Mutations in a minibinder against a Caldisphaera phosphatase-domain protein

The target is the tyrosine specific protein phosphatases domain-containing protein from Caldisphaera.

Target sequence: MAGLPKEIISNLYAGPGCIDLEKFNINADLIITLDPSCVVRGNNNRIVLPIEDFDVEPIINIGKAVEIIENNLKKGKKIYVHCHAGCGRTGTVIVSYLILYKDMQLNYALDLFYSKRGCGPDSMPQELFLESLYKLKRKVGSNNLVVKALLKSETLDDFLSNLR

Starting binder sequence: DDDDDYDAHHDRRLEARIRFLRLLIRVLRRIARSSSDDELREEARELLREVIDLLRNDDGGDGDEEFRRLFRRFRRLIQDL

Predicted complex (target, then binder):
Amino acid sequence: MAGLPKEIISNLYAGPGCIDLEKFNINADLIITLDPSCVVRGNNNRIVLPIEDFDVEPIINIGKAVEIIENNLKKGKKIYVHCHAGCGRTGTVIVSYLILYKDMQLNYALDLFYSKRGCGPDSMPQELFLESLYKLKRKVGSNNLVVKALLKSETLDDFLSNLR
Amino acid sequence: DDDDDYDAHHDRRLEARIRFLRLLIRVLRRIARSSSDDELREEARELLREVIDLLRNDDGGDGDEEFRRLFRRFRRLIQDL
């Protein structure tokens, strides 16, 4: 059941939208909203980075999200990342972060997210994107170059061109 | 209406599926036309034909297994880039 917020790694939480975080004793310093149709109450510090449902576009918002997560986790801040259900789009962002900044292998990052949430990335564009992200990181050996590619990409097609 | 969320969810899923099939076609055409690897070009052409056939015949219903199979083949092809 994927209904409750969960801590994925220290200070990094994932869960659904349309909830009140204070009722779950989560006092997030920052909320990253991937689905603005489903407001999360409990913190006024919010960054809205919409991602298309069942998809990964615009890719630049994944790039922005992982940078914001890293910058704030380094400061000891608590972060809540959500979309509507906290599964597909949220899982995509958090697994991307785990690959890039925690140097996790793709399947381990996916298993970790699933073990905490009971769900995860669940559409073919999300699966393809994460496989392509992991391949690109292995190819170029630098998370900074991969993040630069994310920040220059709007469509999945744009991002995939980096594998050529 | 209580059914509005279901209908909107289904429509978004269908739209995403069609959008993704068209993305596959674009990527496969590019590989088929410009890859320096002759085997990748031929694999891309073969897969392109099948994806186009799926898009033309997809009614949003019973195609999930075939779509999943084509997606697995596409993923293997991308691994060789």
């Amino acid at each position: 059941m994927a209904g409750l917020p969960k801590e994925i790694i220290s200070n990094l939480y994932a869960g659904p939208g349309c909830i009140d975080l204070e009722k779950f004793n989560i006092n997030a310093d920052l909320i990253i909203t991937l689905d603005p149709s489903c407001v999360v109450r409990g913190n006024n510090n919010r960054i809205v980075l919409p991602i298309e449902d069942f998809d990964v576009e615009p890719i630049i918002n994944i790039g922005k999200a992982v940078e914001i997560i890293e910058n704030n986790l380094k400061k000891g801040k608590k972060i809540y990342v959500h979309c509507h259900a906290g599964c597909g789009r949220t899982g995509t962002v958090i697994v991307s972060y785990l690959i890039l900044y925690k140097d996790m292998q793709l399947n381990y990052a996916l298993d970790l997210f699933y073990s905490k949430r009971g769900c995860g990335p669940d559409s073919m564009p999300q699966e393809l994107f994460l496989e392509s992200l992991y391949k690109l990181k292995r190819k170029v050996g630098s998370n900074n170059l991969v993040v630069k590619a994310l920040l220059k990409s709007e469509t999945l097609d744009d991002f995939l061109s980096n594998l050529r | 209406d209580d059914d509005d969320d279901y209908d909107a969810h289904h429509d978004r899923r269908l739209e995403a599926r069609i959008r993704f099939l068209r993305l596959l076609i674009r990527v496969l055409r590019r590989i088929a036309r410009s890859s320096s690897d002759d085997e990748l070009r031929e694999e891309a052409r073969e897969l392109l034909r099948e994806v186009i056939d799926l898009l033309r015949n997809d009614d949003g219903g019973d195609g999930d297994e075939e779509f999943r199979r084509l997606f697995r083949r596409f993923r293997r092809l991308i691994q060789d880039l």

Nothing here is measured: every structure and every effect on binding is a computed prediction.

Mutant 1. A16R changes a residue in the binder's first helix, where alanine only grazes the target's D53 and F54. With A16R, the binder is predicted to hold the target more firmly. R16 lies against F54, while the binder's H9 and R13 leave that ring and its R12 loses a salt bridge to D53. Farther away, the binder's R30 gains contact with target S161, and its L81 with target L163. Arginine's long side chain probably covers the ring better than a methyl group can, and its charge suits the acidic loop around F54. This mutant becomes the parent sequence, the best design so far and the base for further mutations.

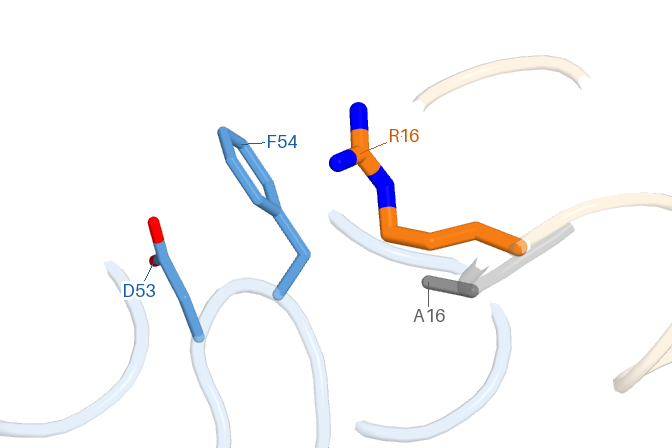
A16R beside target D53 and F54, with the old side chain in gray, the new one in orange and target residues in blue. In every panel, a dashed line is a polar contact in that particular model; the text goes by what most predictions agree on, which may be fewer bonds.

Mutant 2. F71L+F74W alters neighboring aromatic residues on the binder's third helix. F71 rests against target M124 and L128, and F74 against L128. This variant's predicted engagement with the target fades sharply. No reliable bound arrangement emerges, so there are no new contacts to read. Shrinking one side chain while enlarging the other may spoil the fit around L128, though this pair alone cannot show which mutation is responsible. Neither is kept.

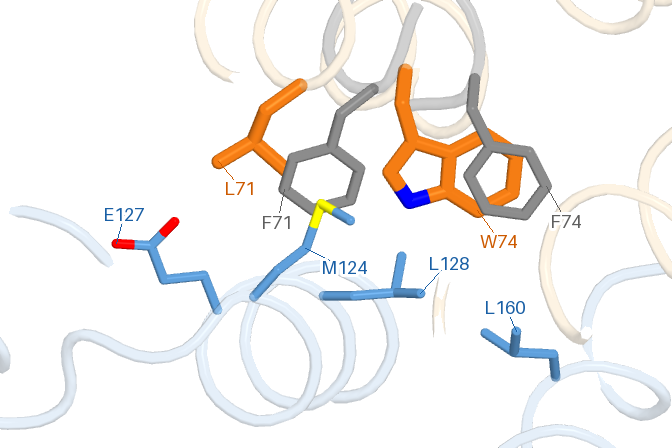
F71L+F74W with target M124, E127, L128 and L160.

Mutant 3. I78V removes one carbon from a third-helix residue that makes only glancing contact with target S132, K135 and L163. Should the binder carry I78V, its affinity is expected to fall. V78 brushes the same residues, so the contacts do not explain the loss. Valine's weaker preference for helices could contribute. The parent sequence keeps I78.

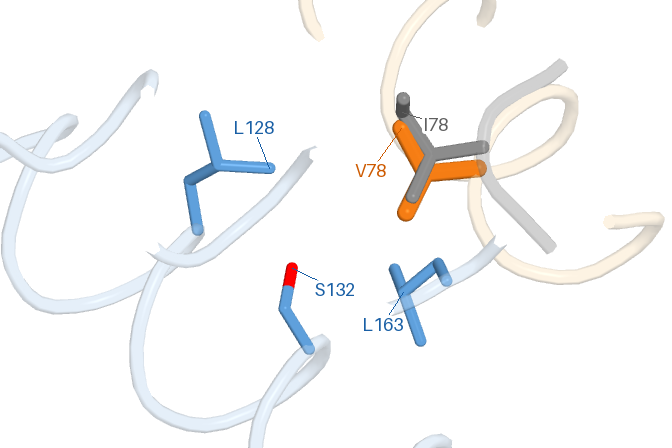
I78V with target L128, S132 and L163.

Mutant 4. Q79L sits near the end of the third helix, where glutamine has a backbone hydrogen bond to target K135. For the binder carrying Q79L, the modelled association is disfavored relative to the parent sequence. L79 keeps that bond and leans against target E131, S132 and K135, and the binder's V27 reaches target D157. However, the binder shifts on the target: its R30 leaves S161, and its L81 loses both a backbone hydrogen bond to K135 and its contact with L163. The new contacts, made with polar residues, apparently do not repay those losses. Q79 stays.

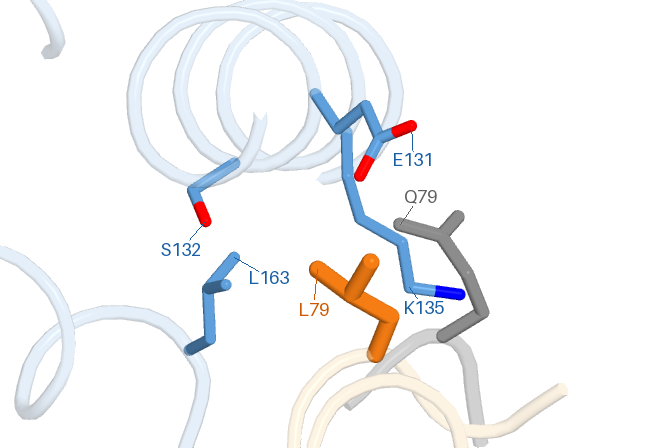
Q79L with target E131, S132, K135 and L163.

Mutant 5. F71L, on its own, replaces the third-helix ring that covers target M124 and L128. With F71L in place, predicted binding is far weaker than for the parent sequence. The binder cannot be placed on the target with any certainty. Leucine is also hydrophobic, so this patch seems to need the size or flat face of phenylalanine. F71L is enough to account for the loss in mutant 2, which leaves the effect of F74W unknown. F71 is retained.

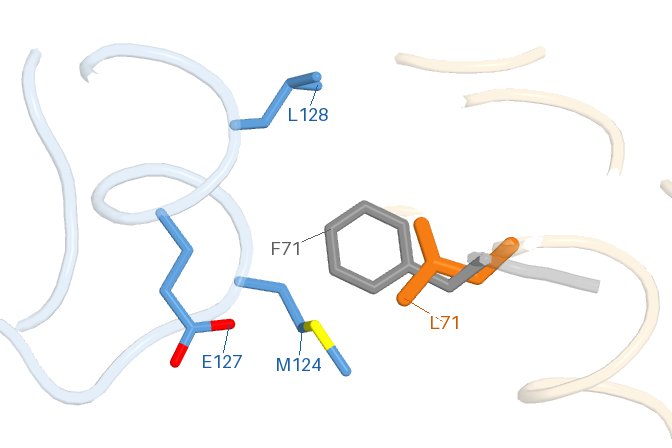
F71L with target M124, E127 and L128.

Mutant 6. L81N changes the binder's last residue, just beyond the third helix, where leucine touches target L163 and has a backbone hydrogen bond to K135. In summary, predicted binding moves steeply downward with L81N. The model gives no trustworthy complex. Asparagine is close to leucine in size but polar, and is probably a poor partner for the hydrocarbon side chain of L163. The mutation is dropped.

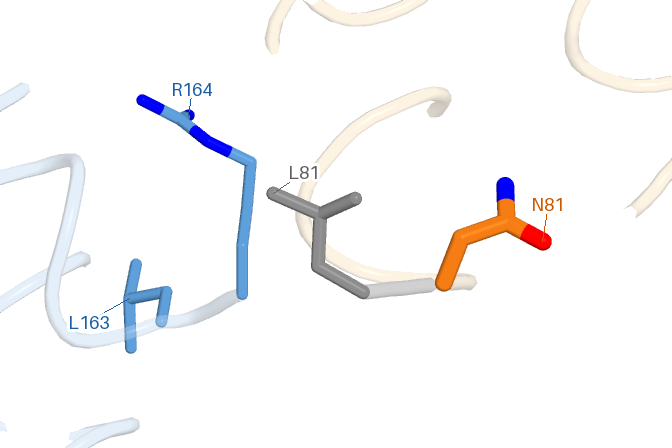
L81N with target L163 and R164.

Mutant 7. R16I+F20W changes consecutive turns of the first helix. R16 lies against target F54, and F20 sits among target M124, P125 and L128. With R16I+F20W, the binder is predicted to hold the target much less firmly. Its position on the target becomes uncertain. Tryptophan may be too bulky for the space F20 fills, and isoleucine gives up arginine's reach and charge, but the two effects cannot be separated. The parent sequence is unchanged.

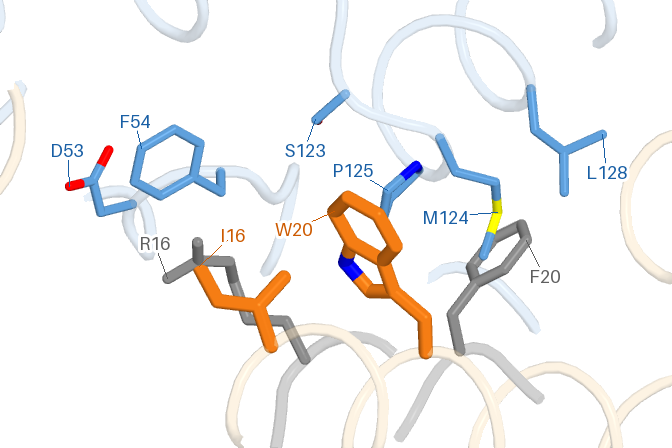
R16I+F20W with target D53, F54, M124, P125 and L128.

Mutant 8. R16D+L81S alters opposite ends of the interface: R16 meets target F54, while L81 meets target L163 and hydrogen-bonds to K135 through the backbone. The variant's computed engagement with the target drops greatly. Again no dependable binding geometry appears. Aspartate would put a negative charge near target D53 and D55, and serine offers L163 little hydrophobic surface. Either could be responsible, and neither is carried forward.

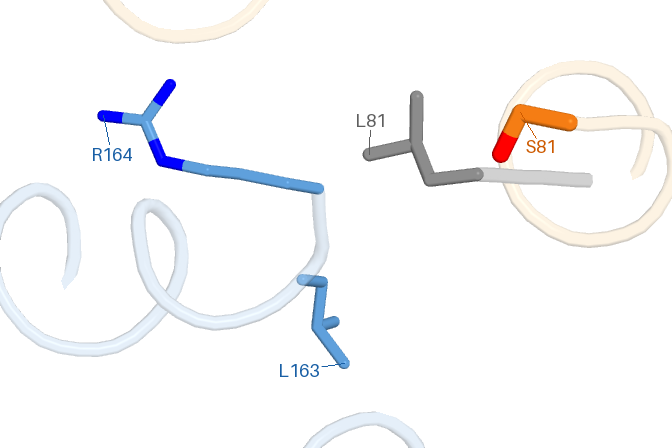
L81S, with the variant overlaid on the parent's bound position, beside target L163 and R164.

Mutant 9. E15K+D80S replaces acidic residues in the first and third helices, neither of which is in lasting contact with the target. Should the binder carry E15K+D80S, its affinity is predicted to rise. K15 and S80 also stay clear of the target, so direct contacts do not explain the gain. The pair makes the binder more positive, which may suit a site containing target E52, D53, D55, E57, E127, E131 and D157. Neither mutation can be credited alone, and both enter the parent sequence.

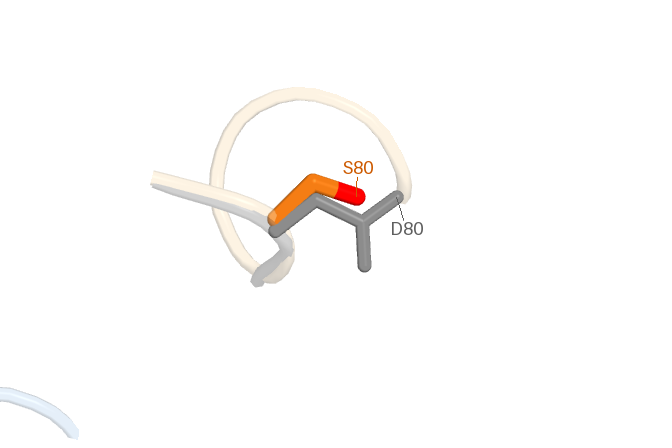
D80S, with no target residue near enough to be drawn.

Mutant 10. R75K swaps one basic residue for another on the third helix, where arginine forms salt bridges with target E127 and E131. For the binder carrying R75K, the predicted association is favored over the parent sequence. K75 keeps those salt bridges and also nestles against both glutamates, and the binder's F71 gains contact with E127. Since the charge is unchanged, the benefit probably comes from shape, with the slimmer lysine letting this helix settle more closely. R75K is carried forward.

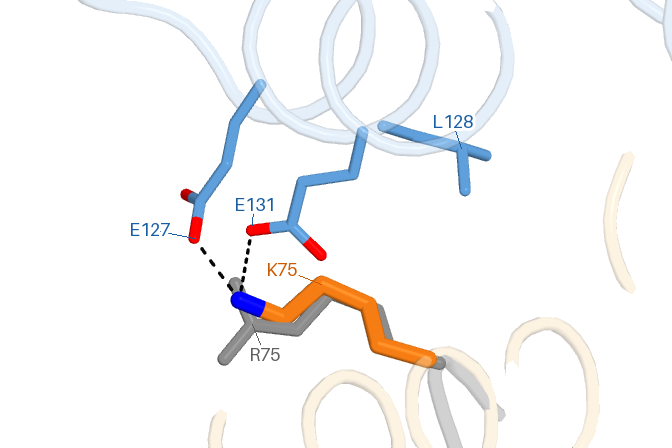
R75K with target E127, L128 and E131.

Mutant 11. Q79L is now made in a parent sequence that includes K15, K75 and S80, and in which Q79 still has its backbone hydrogen bond to target K135. With Q79L in place, modelled binding is about the same as for the parent sequence. L79 keeps the bond and touches target E131 and K135. The binder's R68 gains contact with M124 and a salt bridge to E127, while its R30 leaves S161. These changes seem to cancel, and the contrast with mutant 4 suggests that the cost of leucine depends on the surrounding sequence. Q79 remains.

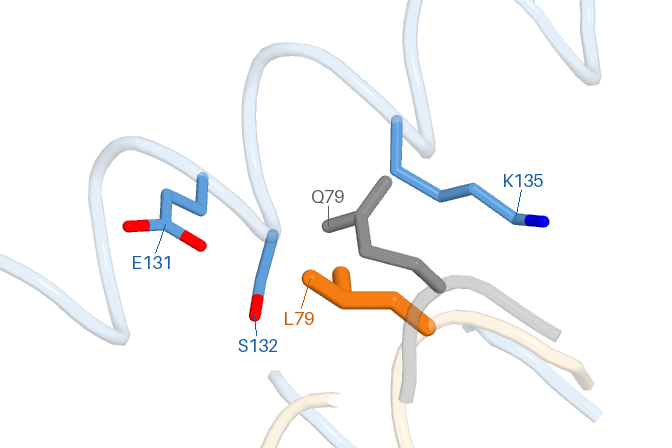
Q79L with target E131, S132 and K135.

Mutant 12. L81A shortens the terminal leucine, which rests on target L163 and has a backbone hydrogen bond to K135. For L81A, the direction of predicted binding is sharply downward. A81 has no persistent contact with the target, and the binder's R30 loses S161. Alanine is nonpolar, so together with L81N this suggests that the position needs both hydrophobicity and enough length to reach L163. L81 is kept.

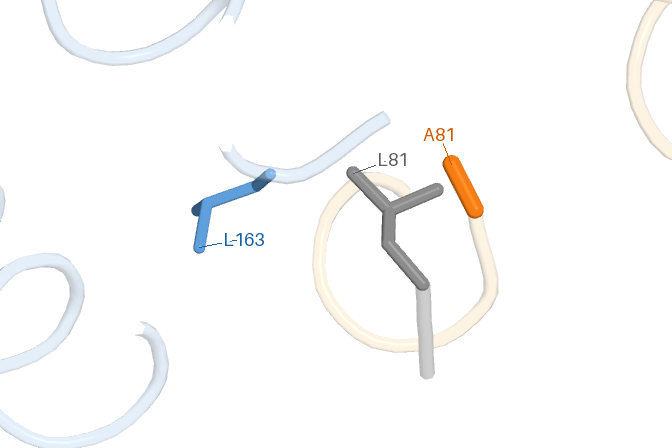
L81A with target L163.

Mutant 13. R19K+L54M pairs a mutation in the first helix with one in the second. R19 forms a salt bridge with target D55, while the binder's L54 has no regular contact with the target. With R19K+L54M, the binder is expected to hold the target more firmly. K19 pairs with target E52 and E57 as well as D55, M54 stays out of the interface, and the binder's Q79 comes to rest against K135. Lysine's compact charged tip may fit well among the clustered carboxylates, although an indirect contribution from M54 cannot be excluded. Both mutations join the parent sequence.

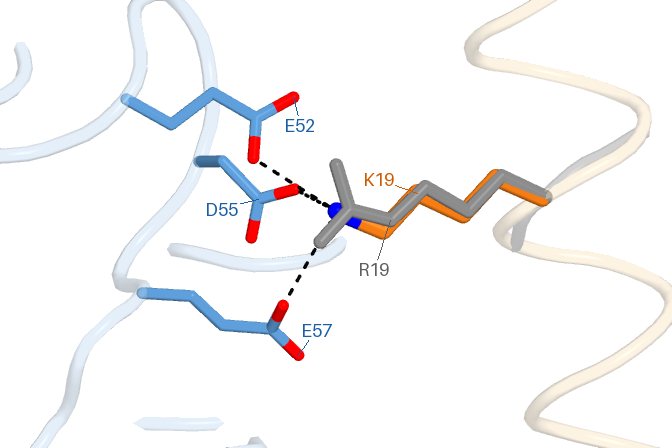
R19K with target E52, D55 and E57.

Mutant 14. Y6T+Q79L changes Y6, which lies early in the first helix without a stable target contact, and Q79, which now touches target K135 in addition to its backbone hydrogen bond. The variant's predicted engagement with the target remains about steady. T6 stays off the target, and L79 keeps the bond while contacting E131 and K135. The binder's R30 loses S161 and its L81 loses L163. As with the earlier Q79L mutants, leucine appears to trade contacts elsewhere for local ones, though Y6T is not separately assessed. Neither mutation is adopted.

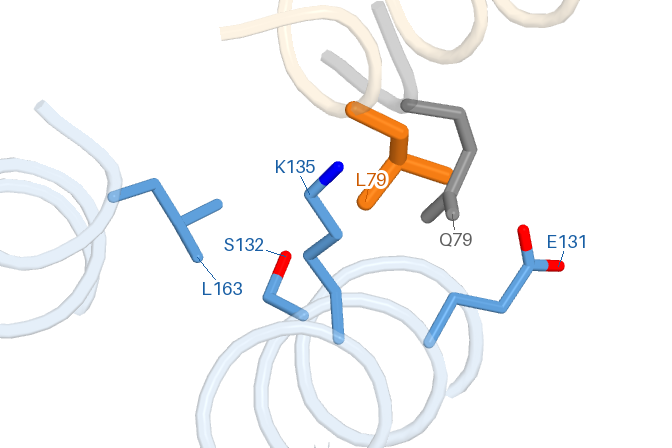
Q79L with target E131, S132, K135 and L163.

Mutant 15. F74L+I78Y moves an aromatic ring one turn along the third helix. F74 lies against target L128, and I78 only skims L128, S132, K135 and L163. Should the binder carry F74L+I78Y, its computed affinity falls a long way. L74 hardly reaches L128, whereas Y78 contacts it and gains a backbone hydrogen bond to K135. The binder's K75 loses its salt bridge to E131, and its Q79 loses both its bond and its contact with K135. A cavity at position 74, crowding at position 78, or both may disturb the helix's fit. The parent sequence stands.

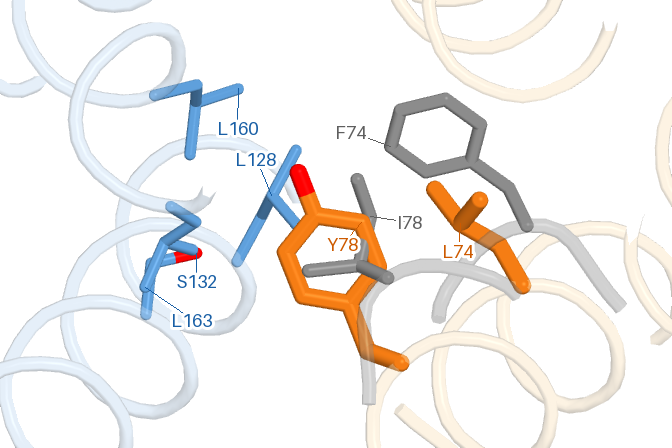
F74L+I78Y with target L128, S132, L160 and L163.

Mutant 16. L81N is made in the updated parent sequence, where L81 contacts target L163 but no longer hydrogen-bonds to K135. For the binder carrying L81N, the modelled association is disfavored relative to the parent sequence. The loss is smaller than in mutant 6, and this time the binder can be placed. N81 leaves L163 and only brushes target K135 and R164. The binder's I78 gains a backbone hydrogen bond to K135, but its Q79 no longer rests against that residue and its R30 leaves S161. The mutations accumulated since mutant 6 may cushion the loss of the hydrophobic contact. L81 stays.

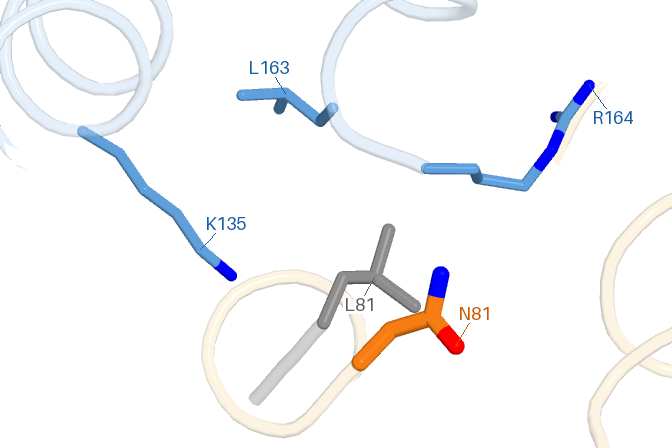
L81N with target K135, L163 and R164.

Mutant 17. R16I+F20L replaces the first-helix arginine on target F54 and the phenylalanine among target M124, P125 and L128. With R16I+F20L in place, predicted binding is much weaker than for the parent sequence. I16 touches F54 and P125, while L20 keeps M124 and P125 but falls short of L128. The binder's H9 and R12 return to F54, and R12 regains its salt bridge to D53, but its F71 loses E127 and its Q79 loses close contact with K135. An underfilled hydrophobic patch is a plausible cause. However, R16I is shared with mutant 7 and could explain both losses. Neither mutation is kept.

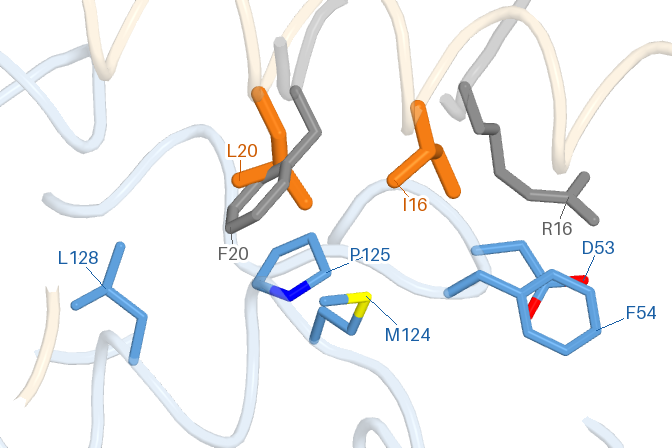
R16I+F20L with target D53, F54, M124, P125 and L128.

Mutant 18. L23I changes the branching of a first-helix residue that lies against target L156 and D157. With L23I, the predicted direction of binding is downward. I23 keeps D157 but loses L156, and although the binder's V27 gains contact with target L160, its R30 loses the salt bridge to D157. Isoleucine branches closer to the backbone, which probably stops it from reaching L156 as leucine does. L23 is retained.

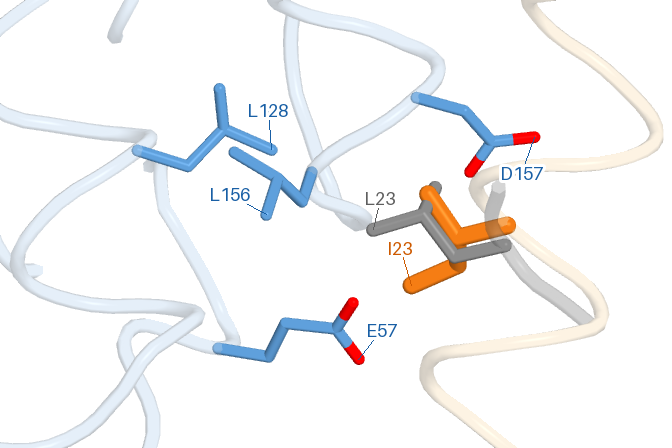
L23I with target E57, L128, L156 and D157.

The best design overall is mutant 13, which carries E15K+A16R+R19K+L54M+R75K+D80S. It is predicted to bind far better than the starting design, and its interface is modelled with confidence.

Final binder sequence: DDDDDYDAHHDRRLKRRIKFLRLLIRVLRRIARSSSDDELREEARELLREVIDMLRNDDGGDGDEEFRRLFRRFKRLIQSL

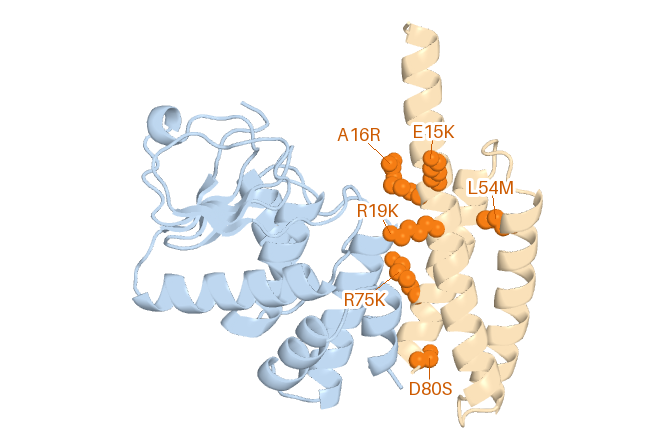
The final complex, with the target in pale blue, the binder in pale orange and the side chains that differ from the start as orange spheres.

The predictions favor a hydrophobic center on target M124, P125 and L128, covered by the binder's F20, F67, F71 and F74, with R68 also against M124. The evidence is clearest for phenylalanine at position 71. F20 and F74 change only in double mutants, all with large predicted losses, so keeping them is the cautious choice. Around this center, the predictions favor leucine at position 23 for target L156, leucine at position 81 for target L163, and isoleucine over valine at position 78.

At the acidic rim, the predictions favor basic side chains on the binder: R16 on target F54, K19 among E52, D55 and E57, and K75 between E127 and E131. The binder's R26 and R30 pair with target D157, though neither is mutated here and R30 lies near the like charge of target R164. Removing the acids at binder positions 15 and 80 also helps when done together. The predictions argue against leucine at position 71, a short or polar residue at 81 and isoleucine at 23. Leucine at 79 adds contacts without any predicted gain, so glutamine remains the preferred partner for target K135.